The target is an anti-sigma factor antagonist from Saccharothrix.

Target sequence: MVDPVAGVTATITLHRSVSVVVVRGEVDAATVPVVHTALSAELDRHPRRLVVDLTGVEFIDPTGLRLLADTTQRGERSGTAVAVSASHLAVLRPMRLTGLDQAMTVRGSVDEAVTELLARRSG

Starting nanobody, numbered sequentially along the chain: EVQLVESGGGLVQAGGSLRLFCAASGFVPPFILTAWLRQAPGKRREWVALINSDGETAYADSVKDRFTISRDNAKNTVSLQMNSLKPEDTAIYFCARLLPDLDVLWGQGTQVTVSS

Structure prediction before any mutation:
Amino acid sequence: MVDPVAGVTATITLHRSVSVVVVRGEVDAATVPVVHTALSAELDRHPRRLVVDLTGVEFIDPTGLRLLADTTQRGERSGTAVAVSASHLAVLRPMRLTGLDQAMTVRGSVDEAVTELLARRSG
Amino acid sequence: EVQLVESGGGLVQAGGSLRLFCAASGFVPPFILTAWLRQAPGKRREWVALINSDGETAYADSVKDRFTISRDNAKNTVSLQMNSLKPEDTAIYFCARLLPDLDVLWGQGTQVTVSS
Repeated sequence: MVDPVAGVTATITLHRSVSVVVVRGEVDAATVPVVHTALSAELDRHPRRLVVDLTGVEFIDPTGLRLLADTTQRGERSGTAVAVSASHLAVLRPMRLTGLDQAMTVRGSVDEAVTELLARRSG
Repeated sequence: EVQLVESGGGLVQAGGSLRLFCAASGFVPPFILTAWLRQAPGKRREWVALINSDGETAYADSVKDRFTISRDNAKNTVSLQMNSLKPEDTAIYFCARLLPDLDVLWGQGTQVTVSS
């Protein structure tokens, strides 16, 4: 269910037993708190694997890019392998130009991101 | 505290050109990315043009081939050349800069108005 108040929704689900935070809408300075809350809640559970699903996101600004970088760094510190799924050029181009697509795992779909995380050795 | 300051906005007739500048008020650390974004009345904010520290660029499809983002390394400024302006380009234009420590600097915005 979409929460229209923030212009973005962030919901937690499972895909093949991997935690997925599904984001829809736009990720910018006004909406980042919604996404940050969902990501923090899931990271606090210390899952082995987390996918941040941005395939429903059609815009991300620099504040959103910061959130993605912070989320990945937090996962590294806490032992959570984090991947991002994204397909829109308005998301992929800023990630490429910042080098974030080299610093984090990015795949074109949730299933591909989950497959990548499951292929890594546990511990 | 370092702030970004946009300049160069104004009123222009359709088909005309403007050049926007994004400069810092003080010491400017190296940036990962500088972006121009815009917000038209009643519409969501959108990115317009991006440039990274290597000089690579990207543009929204709606402005491609009309707008050019560039960096002046000597002045550590970023500019946006806007040609063939349309009434649909009317918006407040903002610059933002992502720094290596992931901090984000924002400007206050400059108005661009394109009359038909």

All structures and binding effects described here are computed, not measured.

Round 1. Would Y59F be a gain or a loss for binding to the target?

Result: Neither one, by prediction, so the starting design remains the baseline, the best design so far. The binder's Tyr59, in CDR2, hydrogen-bonds to target Arg93 through its backbone, while phenylalanine only grazes that arginine. The original bond does not use the tyrosine hydroxyl, which may be why removing it matters little.

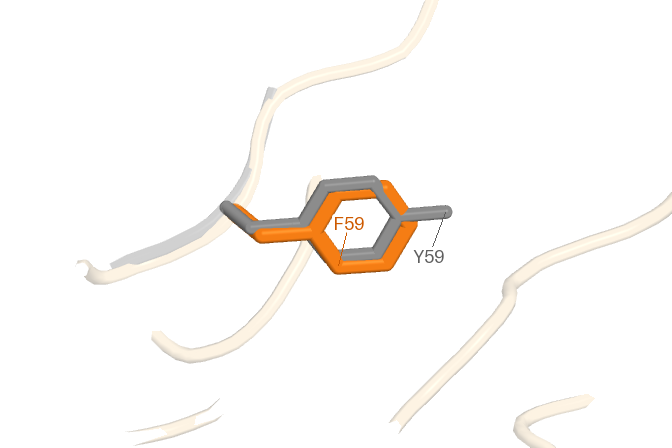
Y59F, with the old side chain gray and the new one orange; target residues, blue in close-ups, are too distant to appear here. Each close-up shows one of several predicted models, with close polar atoms joined by dashes; a bond that most other predictions lack is treated as absent in the text.

Round 2. What is the verdict on I32L, L50A and S53G: a help, a hindrance, or neither?

Result: A predicted help, and all three enter the baseline. Binder position 32 eases away from target Thr98. Ala50 only brushes target Leu97, where Leu50 rested against both Pro94 and Leu97, and position 53 makes no lasting contact either way. Elsewhere, binder Leu98 gains contact with target Thr98, and binder Trp47 leaves target Ala90. A smaller residue at 50 may let the surfaces settle differently, but no single mutation can take the credit.

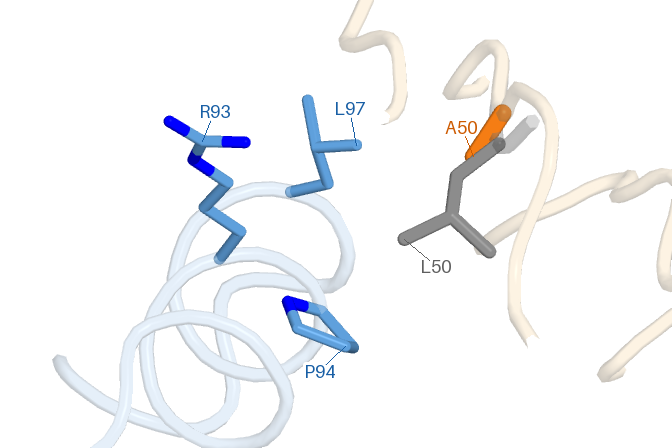
L50A beside target Arg93, Pro94 and Leu97.

Round 3. Are T57V, A96P and L98Y tolerated without loss of affinity?

Result: No, predicted affinity falls sharply, and no reliable bound structure emerges. In the baseline, the binder's Thr57 and Ala96 skim target Leu97 and Pro62 respectively, while its Leu98 lies against target Thr98. Proline could distort the base of CDR3, or tyrosine could crowd the interface.

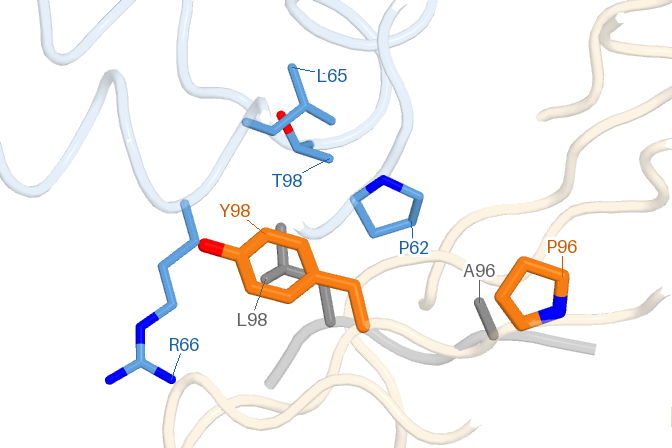
L98Y and A96P with target Pro62, Leu65, Arg66 and Thr98.

Round 4. Good or bad for binding: L33W, T57F and A58Y?

Result: Bad, by a wide predicted margin. The binder's Leu33, Thr57 and Ala58 all reach target Leu97 in the baseline, and Leu33 also meets target Thr98. Three aromatic rings may be too much bulk around this stretch of helix, though the variant cannot be placed reliably enough to tell.

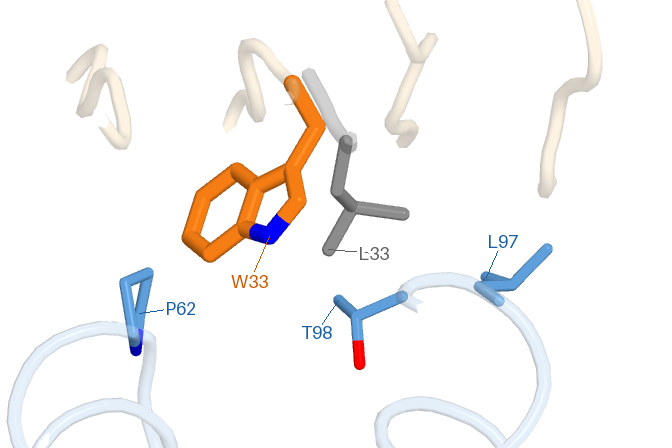
L33W near target Pro62, Leu97 and Thr98.

Round 5. How would you describe the impact of L33H, Y59L and L102G on binding?

Result: Strongly negative, the prediction says, with no dependable complex to inspect. Two nonpolar binder contacts are at stake: Leu33 on target Leu97 and Thr98, and Leu102 on target Ala69. Histidine is more polar and glycine has no side chain, so either could cost packing. The effect of Y59L cannot be separated from theirs.

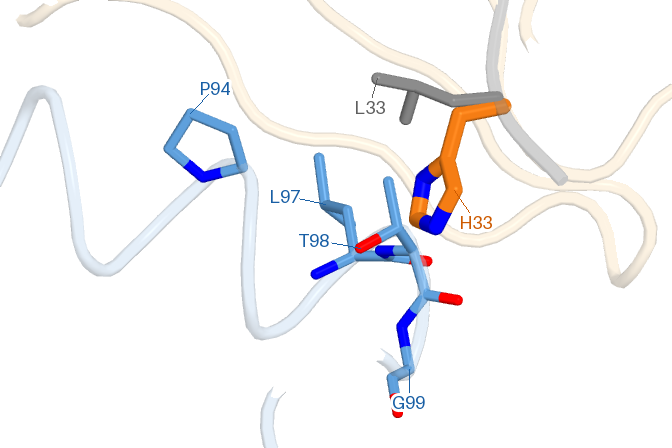
L33H laid onto the earlier design's pose, with target Pro94, Leu97, Thr98 and Gly99.

Round 6. Can I order L33W alone without worrying about losing binding?

Result: No, binding is expected to drop steeply. Tryptophan keeps target Thr98 but trades Leu97 for Pro62. The binder's Leu98 loses target Thr98, and new contacts from its Trp47 and Ala50 do not compensate. This isolated change suggests that the large ring suits this CDR1 site much less well than leucine.

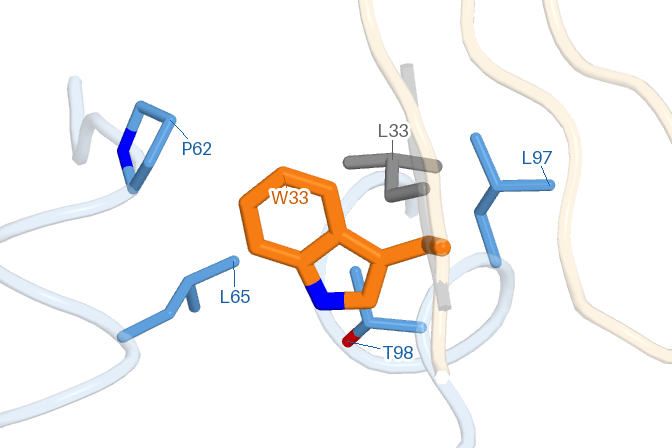
L33W among target Pro62, Leu65, Leu97 and Thr98.

Round 7. Would L33K be a gain or a loss for binding?

Result: A large predicted loss, leaving no convincing bound arrangement. Lysine puts a charge where the binder's Leu33 covered target Leu97 and Thr98. Burying that charge against uncharged side chains is probably costly.

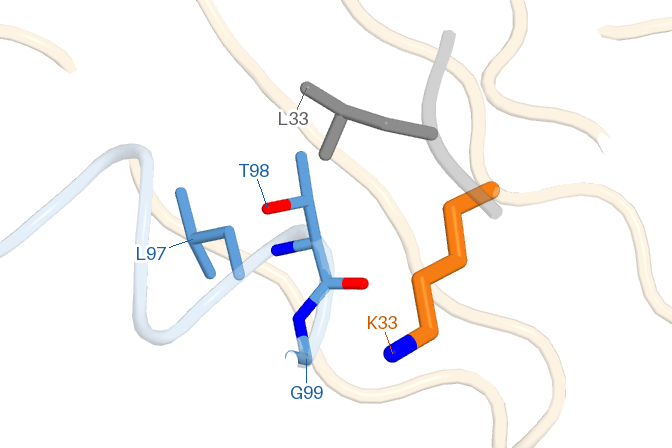
L33K with target Leu97, Thr98 and Gly99.

Round 8. Are V28T, A58L and D101N a help, a hindrance, or neither?

Result: A help to predicted binding, and the trio is carried forward. In CDR2, Ala58 reached only target Leu97, whereas leucine spans Arg93, Pro94 and Leu97. Binder positions 28 and 101 have no persistent target contact before or after. Fuller coverage of the helix is a plausible explanation, although A58L is not tested alone.

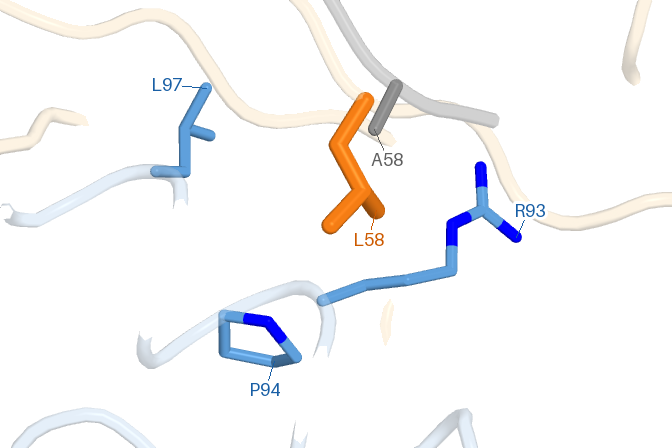
A58L alongside target Arg93, Pro94 and Leu97.

Round 9. Does affinity survive N52V, L98V and L102S?

Result: No, modelled affinity is far lower, and the binder's placement becomes uncertain. Its Asn52 lies against target Leu97 and hydrogen-bonds to that residue's backbone, a bond valine's side chain cannot make. Shortening both CDR3 leucines may also weaken their hold on target Thr98 and Ala69.

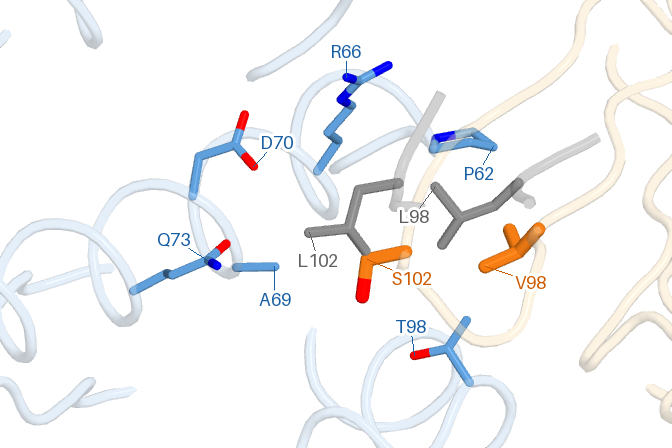
L102S and L98V with target residues including Arg66, Ala69 and Thr98.

Round 10. Good or bad for binding: N52Y, Y59W and A96I?

Result: Very bad, as computed. Binder Tyr52 lies across target Arg93, Pro94 and Leu97 but lacks asparagine's hydrogen bond. Binder Trp59 loses a faint touch on target Arg93, while Ile96 stays on target Pro62. The whole nanobody shifts: its Leu33 moves from target Leu97 and Thr98 to Asp61 and Pro62, and its Arg44 stops packing against target Glu26. The added bulk may be displacing it.

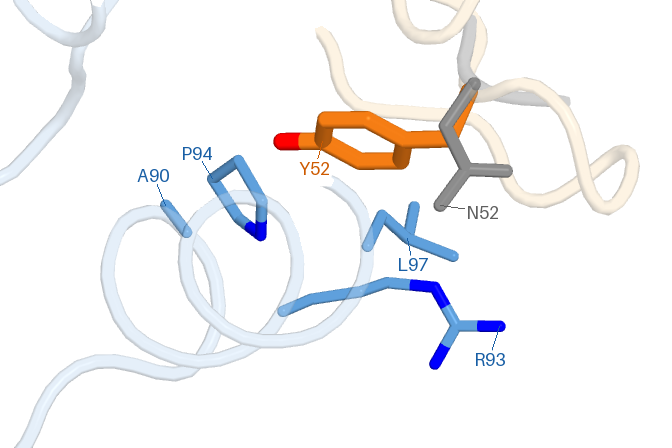
N52Y, with the old binder laid onto the new pose, near target Ala90, Arg93, Pro94 and Leu97.

Round 11. What impact does L33T have on binding?

Result: A strongly negative one, by prediction. Threonine keeps target Thr98 but no longer reaches Leu97. The binder's Trp47, Val104 and Trp106 also lose target Ile60, Arg66 and Asp61, respectively. Leucine's nonpolar reach seems to help seat the wider interface.

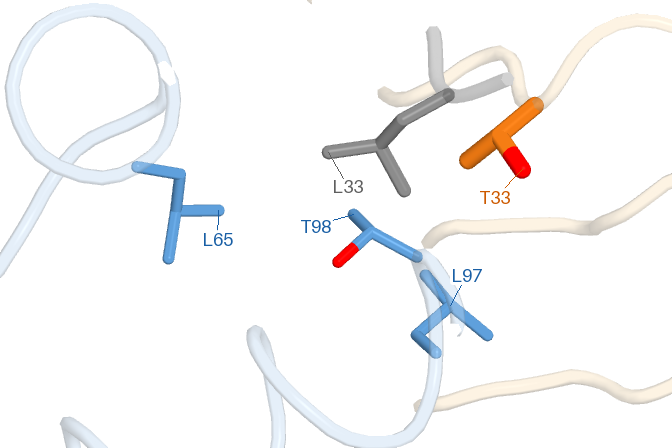
L33T beside target Leu65, Leu97 and Thr98.

Round 12. Can I order L33R, Y59F and L98M without risking binding?

Result: No, predicted binding drops a long way. Binder Arg33 gains a hydrogen bond to the backbone of target Thr98 but gives up Leu97. Binder Phe59 bonds through its backbone to target Arg93, Met98 preserves the contact with target Thr98, and Trp47 loses target Ile60. The new hydrogen bonds apparently cannot repay the lost packing.

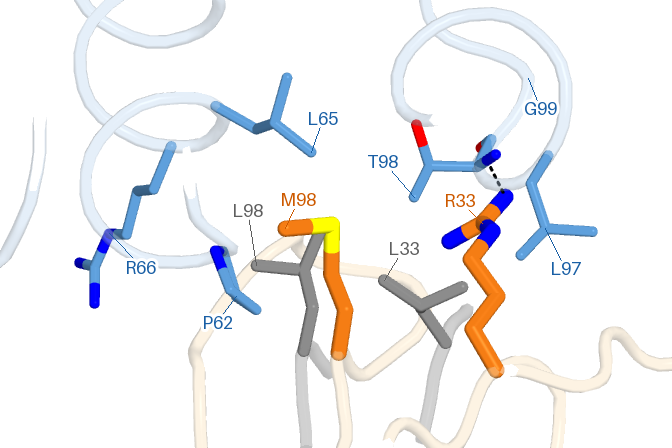
L33R and L98M with target residues including Pro62, Leu97 and Thr98.

Round 13. Would N52F, L102P and V104Q add up to a gain or a loss?

Result: A heavy loss in predicted binding, with no trustworthy structure to explain it. Phenylalanine cannot reproduce the bond from binder Asn52 to target Leu97. In CDR3, proline may reshape the loop by target Ala69, and glutamine puts a polar group where valine met target Pro62 and Arg66.

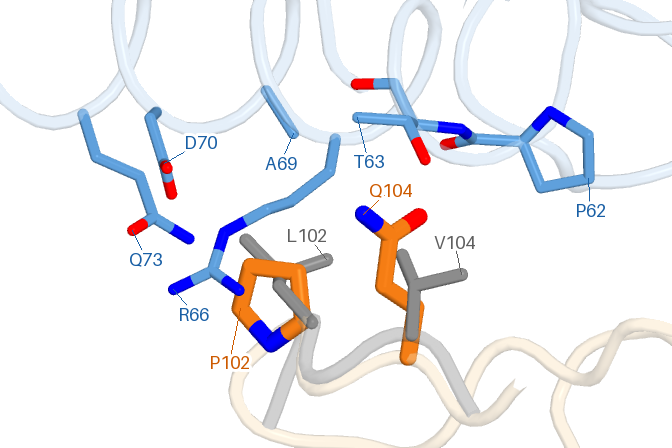
V104Q and L102P laid onto the earlier design's pose, near target Pro62, Arg66 and Ala69.

Round 14. Do N52W, E56M and V104I help binding, hinder it, or neither?

Result: They are predicted to hinder it greatly, and no clear binding mode is found. The mutations remove both the amide that bonds to target Leu97 and the charge that pairs with target Arg96. Isoleucine at binder position 104 is a milder change, but its share is unknown.

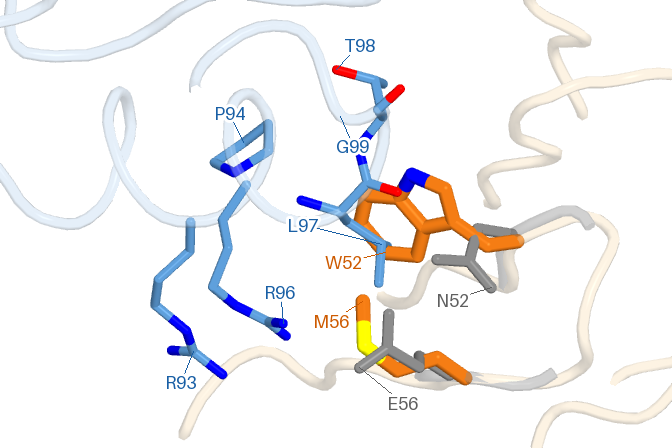
N52W and E56M laid onto the earlier design's pose, near target Arg93, Arg96 and Leu97.

Round 15. Are T57S, A96L and L98I tolerated without loss of affinity?

Result: No, much of the computed affinity is lost. Binder position 57 still grazes target Leu97, and position 96 still meets target Pro62. Position 98, however, switches from target Thr98 to that same proline. Binder Leu102 gains target Arg66, but Trp47, Val104 and Trp106 lose the same contacts as in round 11. Crowding around target Pro62 is a possible cause.

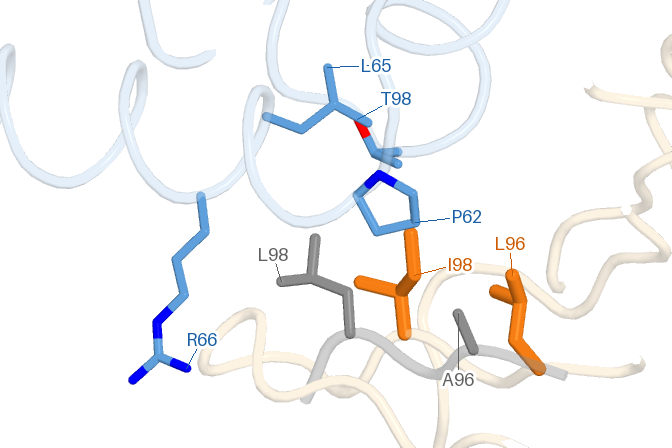
L98I and A96L with target Pro62, Leu65, Arg66 and Thr98.

Round 16. Good or bad for binding: L32Y, L33Y and Y59R?

Result: Bad, with a large predicted drop. Binder Leu32 only skimmed target Leu97, whereas Tyr32 lies against target Thr98 and bonds to its backbone. Binder Tyr33 keeps Thr98 but swaps target Leu97 for Pro62 and Leu65, and position 59 stays peripheral. These contacts do not readily explain the drop, though position 33 again leaves Leu97.

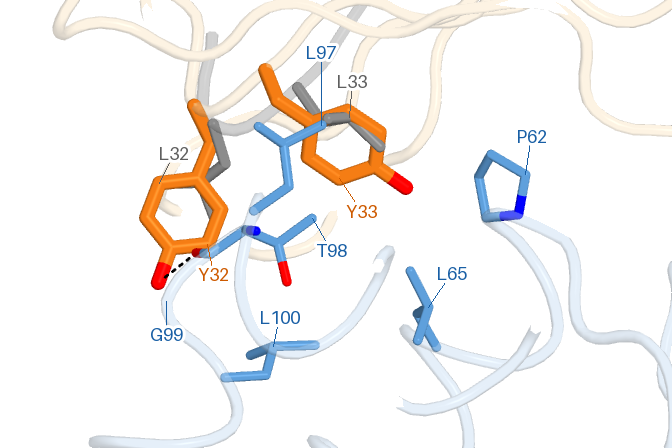
L33Y and L32Y near target Pro62, Leu65, Leu97 and Thr98.

Round 17. How would you describe the impact of N52G, A96M and L102Q?

Result: Negative for binding, according to the prediction. Binder Gly52 loses the hydrogen bond and most of the contact with target Leu97. In CDR3, Met96 adds target Asp61 and Gln102 adds target Arg66. Meanwhile, binder Trp106 moves from target Asp61 and Pro62 to Thr63, and binder Asp103 loses its salt bridge to Arg66. The new contacts seem a poor exchange for the old.

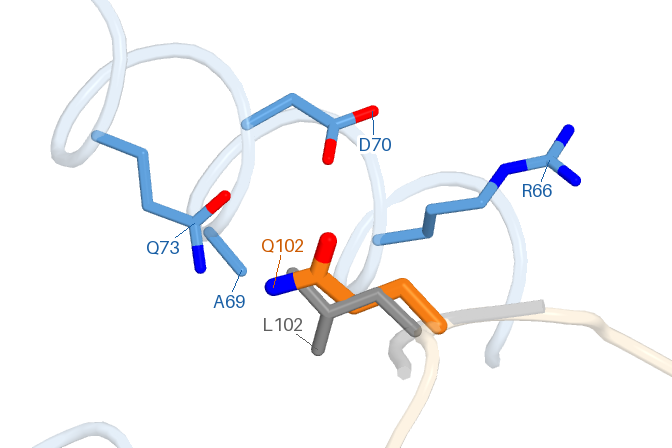
L102Q with target Arg66, Ala69, Asp70 and Gln73.

Round 18. Can I order P100T without worrying about losing binding?

Result: Yes, binding is expected to improve, and the mutation joins the baseline. Neither residue at this CDR3 position keeps a regular contact with the target. Nearby, binder Leu98 gains packing against target Arg66, while binder Asp103 loses its salt bridge to it. Removing proline's backbone constraint may let the loop settle more favorably.

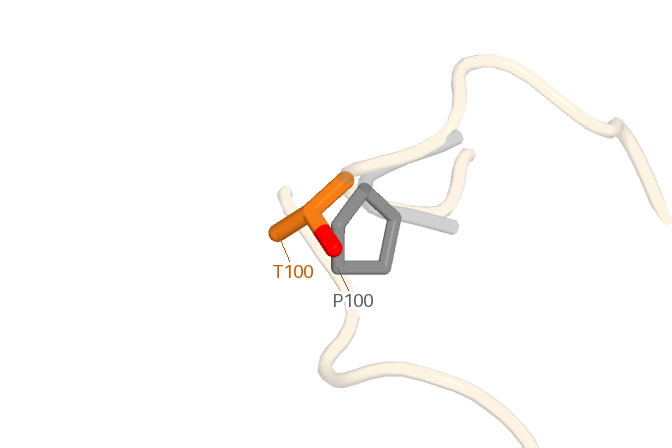
P100T, with no target residue near enough to be drawn.

The best design overall carries V28T, I32L, L50A, S53G, A58L, P100T and D101N. It is predicted to bind far better than the start, with a confidently modelled interface.

Final sequence: EVQLVESGGGLVQAGGSLRLFCAASGFTPPFLLTAWLRQAPGKRREWVAAINGDGETLYADSVKDRFTISRDNAKNTVSLQMNSLKPEDTAIYFCARLLTNLDVLWGQGTQVTVSS

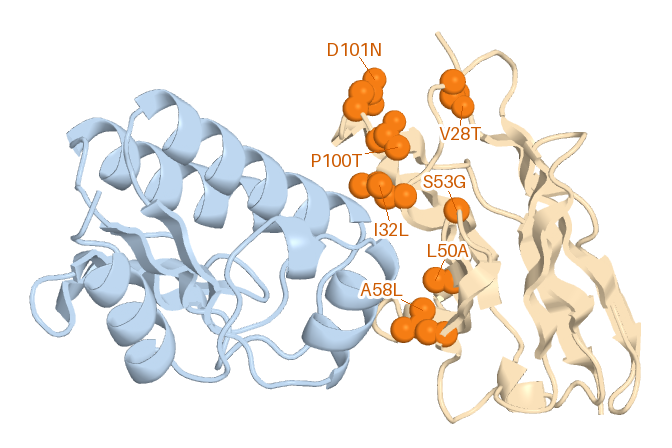
The final complex, with the target pale blue, the binder pale orange and side chains that differ from the start as orange spheres.

The predictions favor a binder that covers two target patches with well-fitted, mostly nonpolar side chains. On the helix from target Arg93 to Thr98, the clearest preference is for binder Leu33: tryptophan, lysine and threonine each do far worse as single mutations. The binder's Leu32 and Leu58 add packing, Asn52 bonds to the backbone of target Leu97, and Glu56 pairs with target Arg96. Every replacement of Asn52 fares worse, though always alongside other mutations.

Around target Phe59 to Ala69, the favored design uses the framework rings of Trp47 and Trp106, a small Ala96, and aliphatic Leu98, Leu102 and Val104. Its Arg44 adds a salt bridge to target Glu26.

The predictions argue against changing leucine's size or polarity at binder position 33 and, less directly, against removing the amide at 52 or enlarging 96. Extra contacts and hydrogen bonds do not guarantee better predicted binding. The gains come with those three residues intact and modest changes around them, including threonine for proline at 100.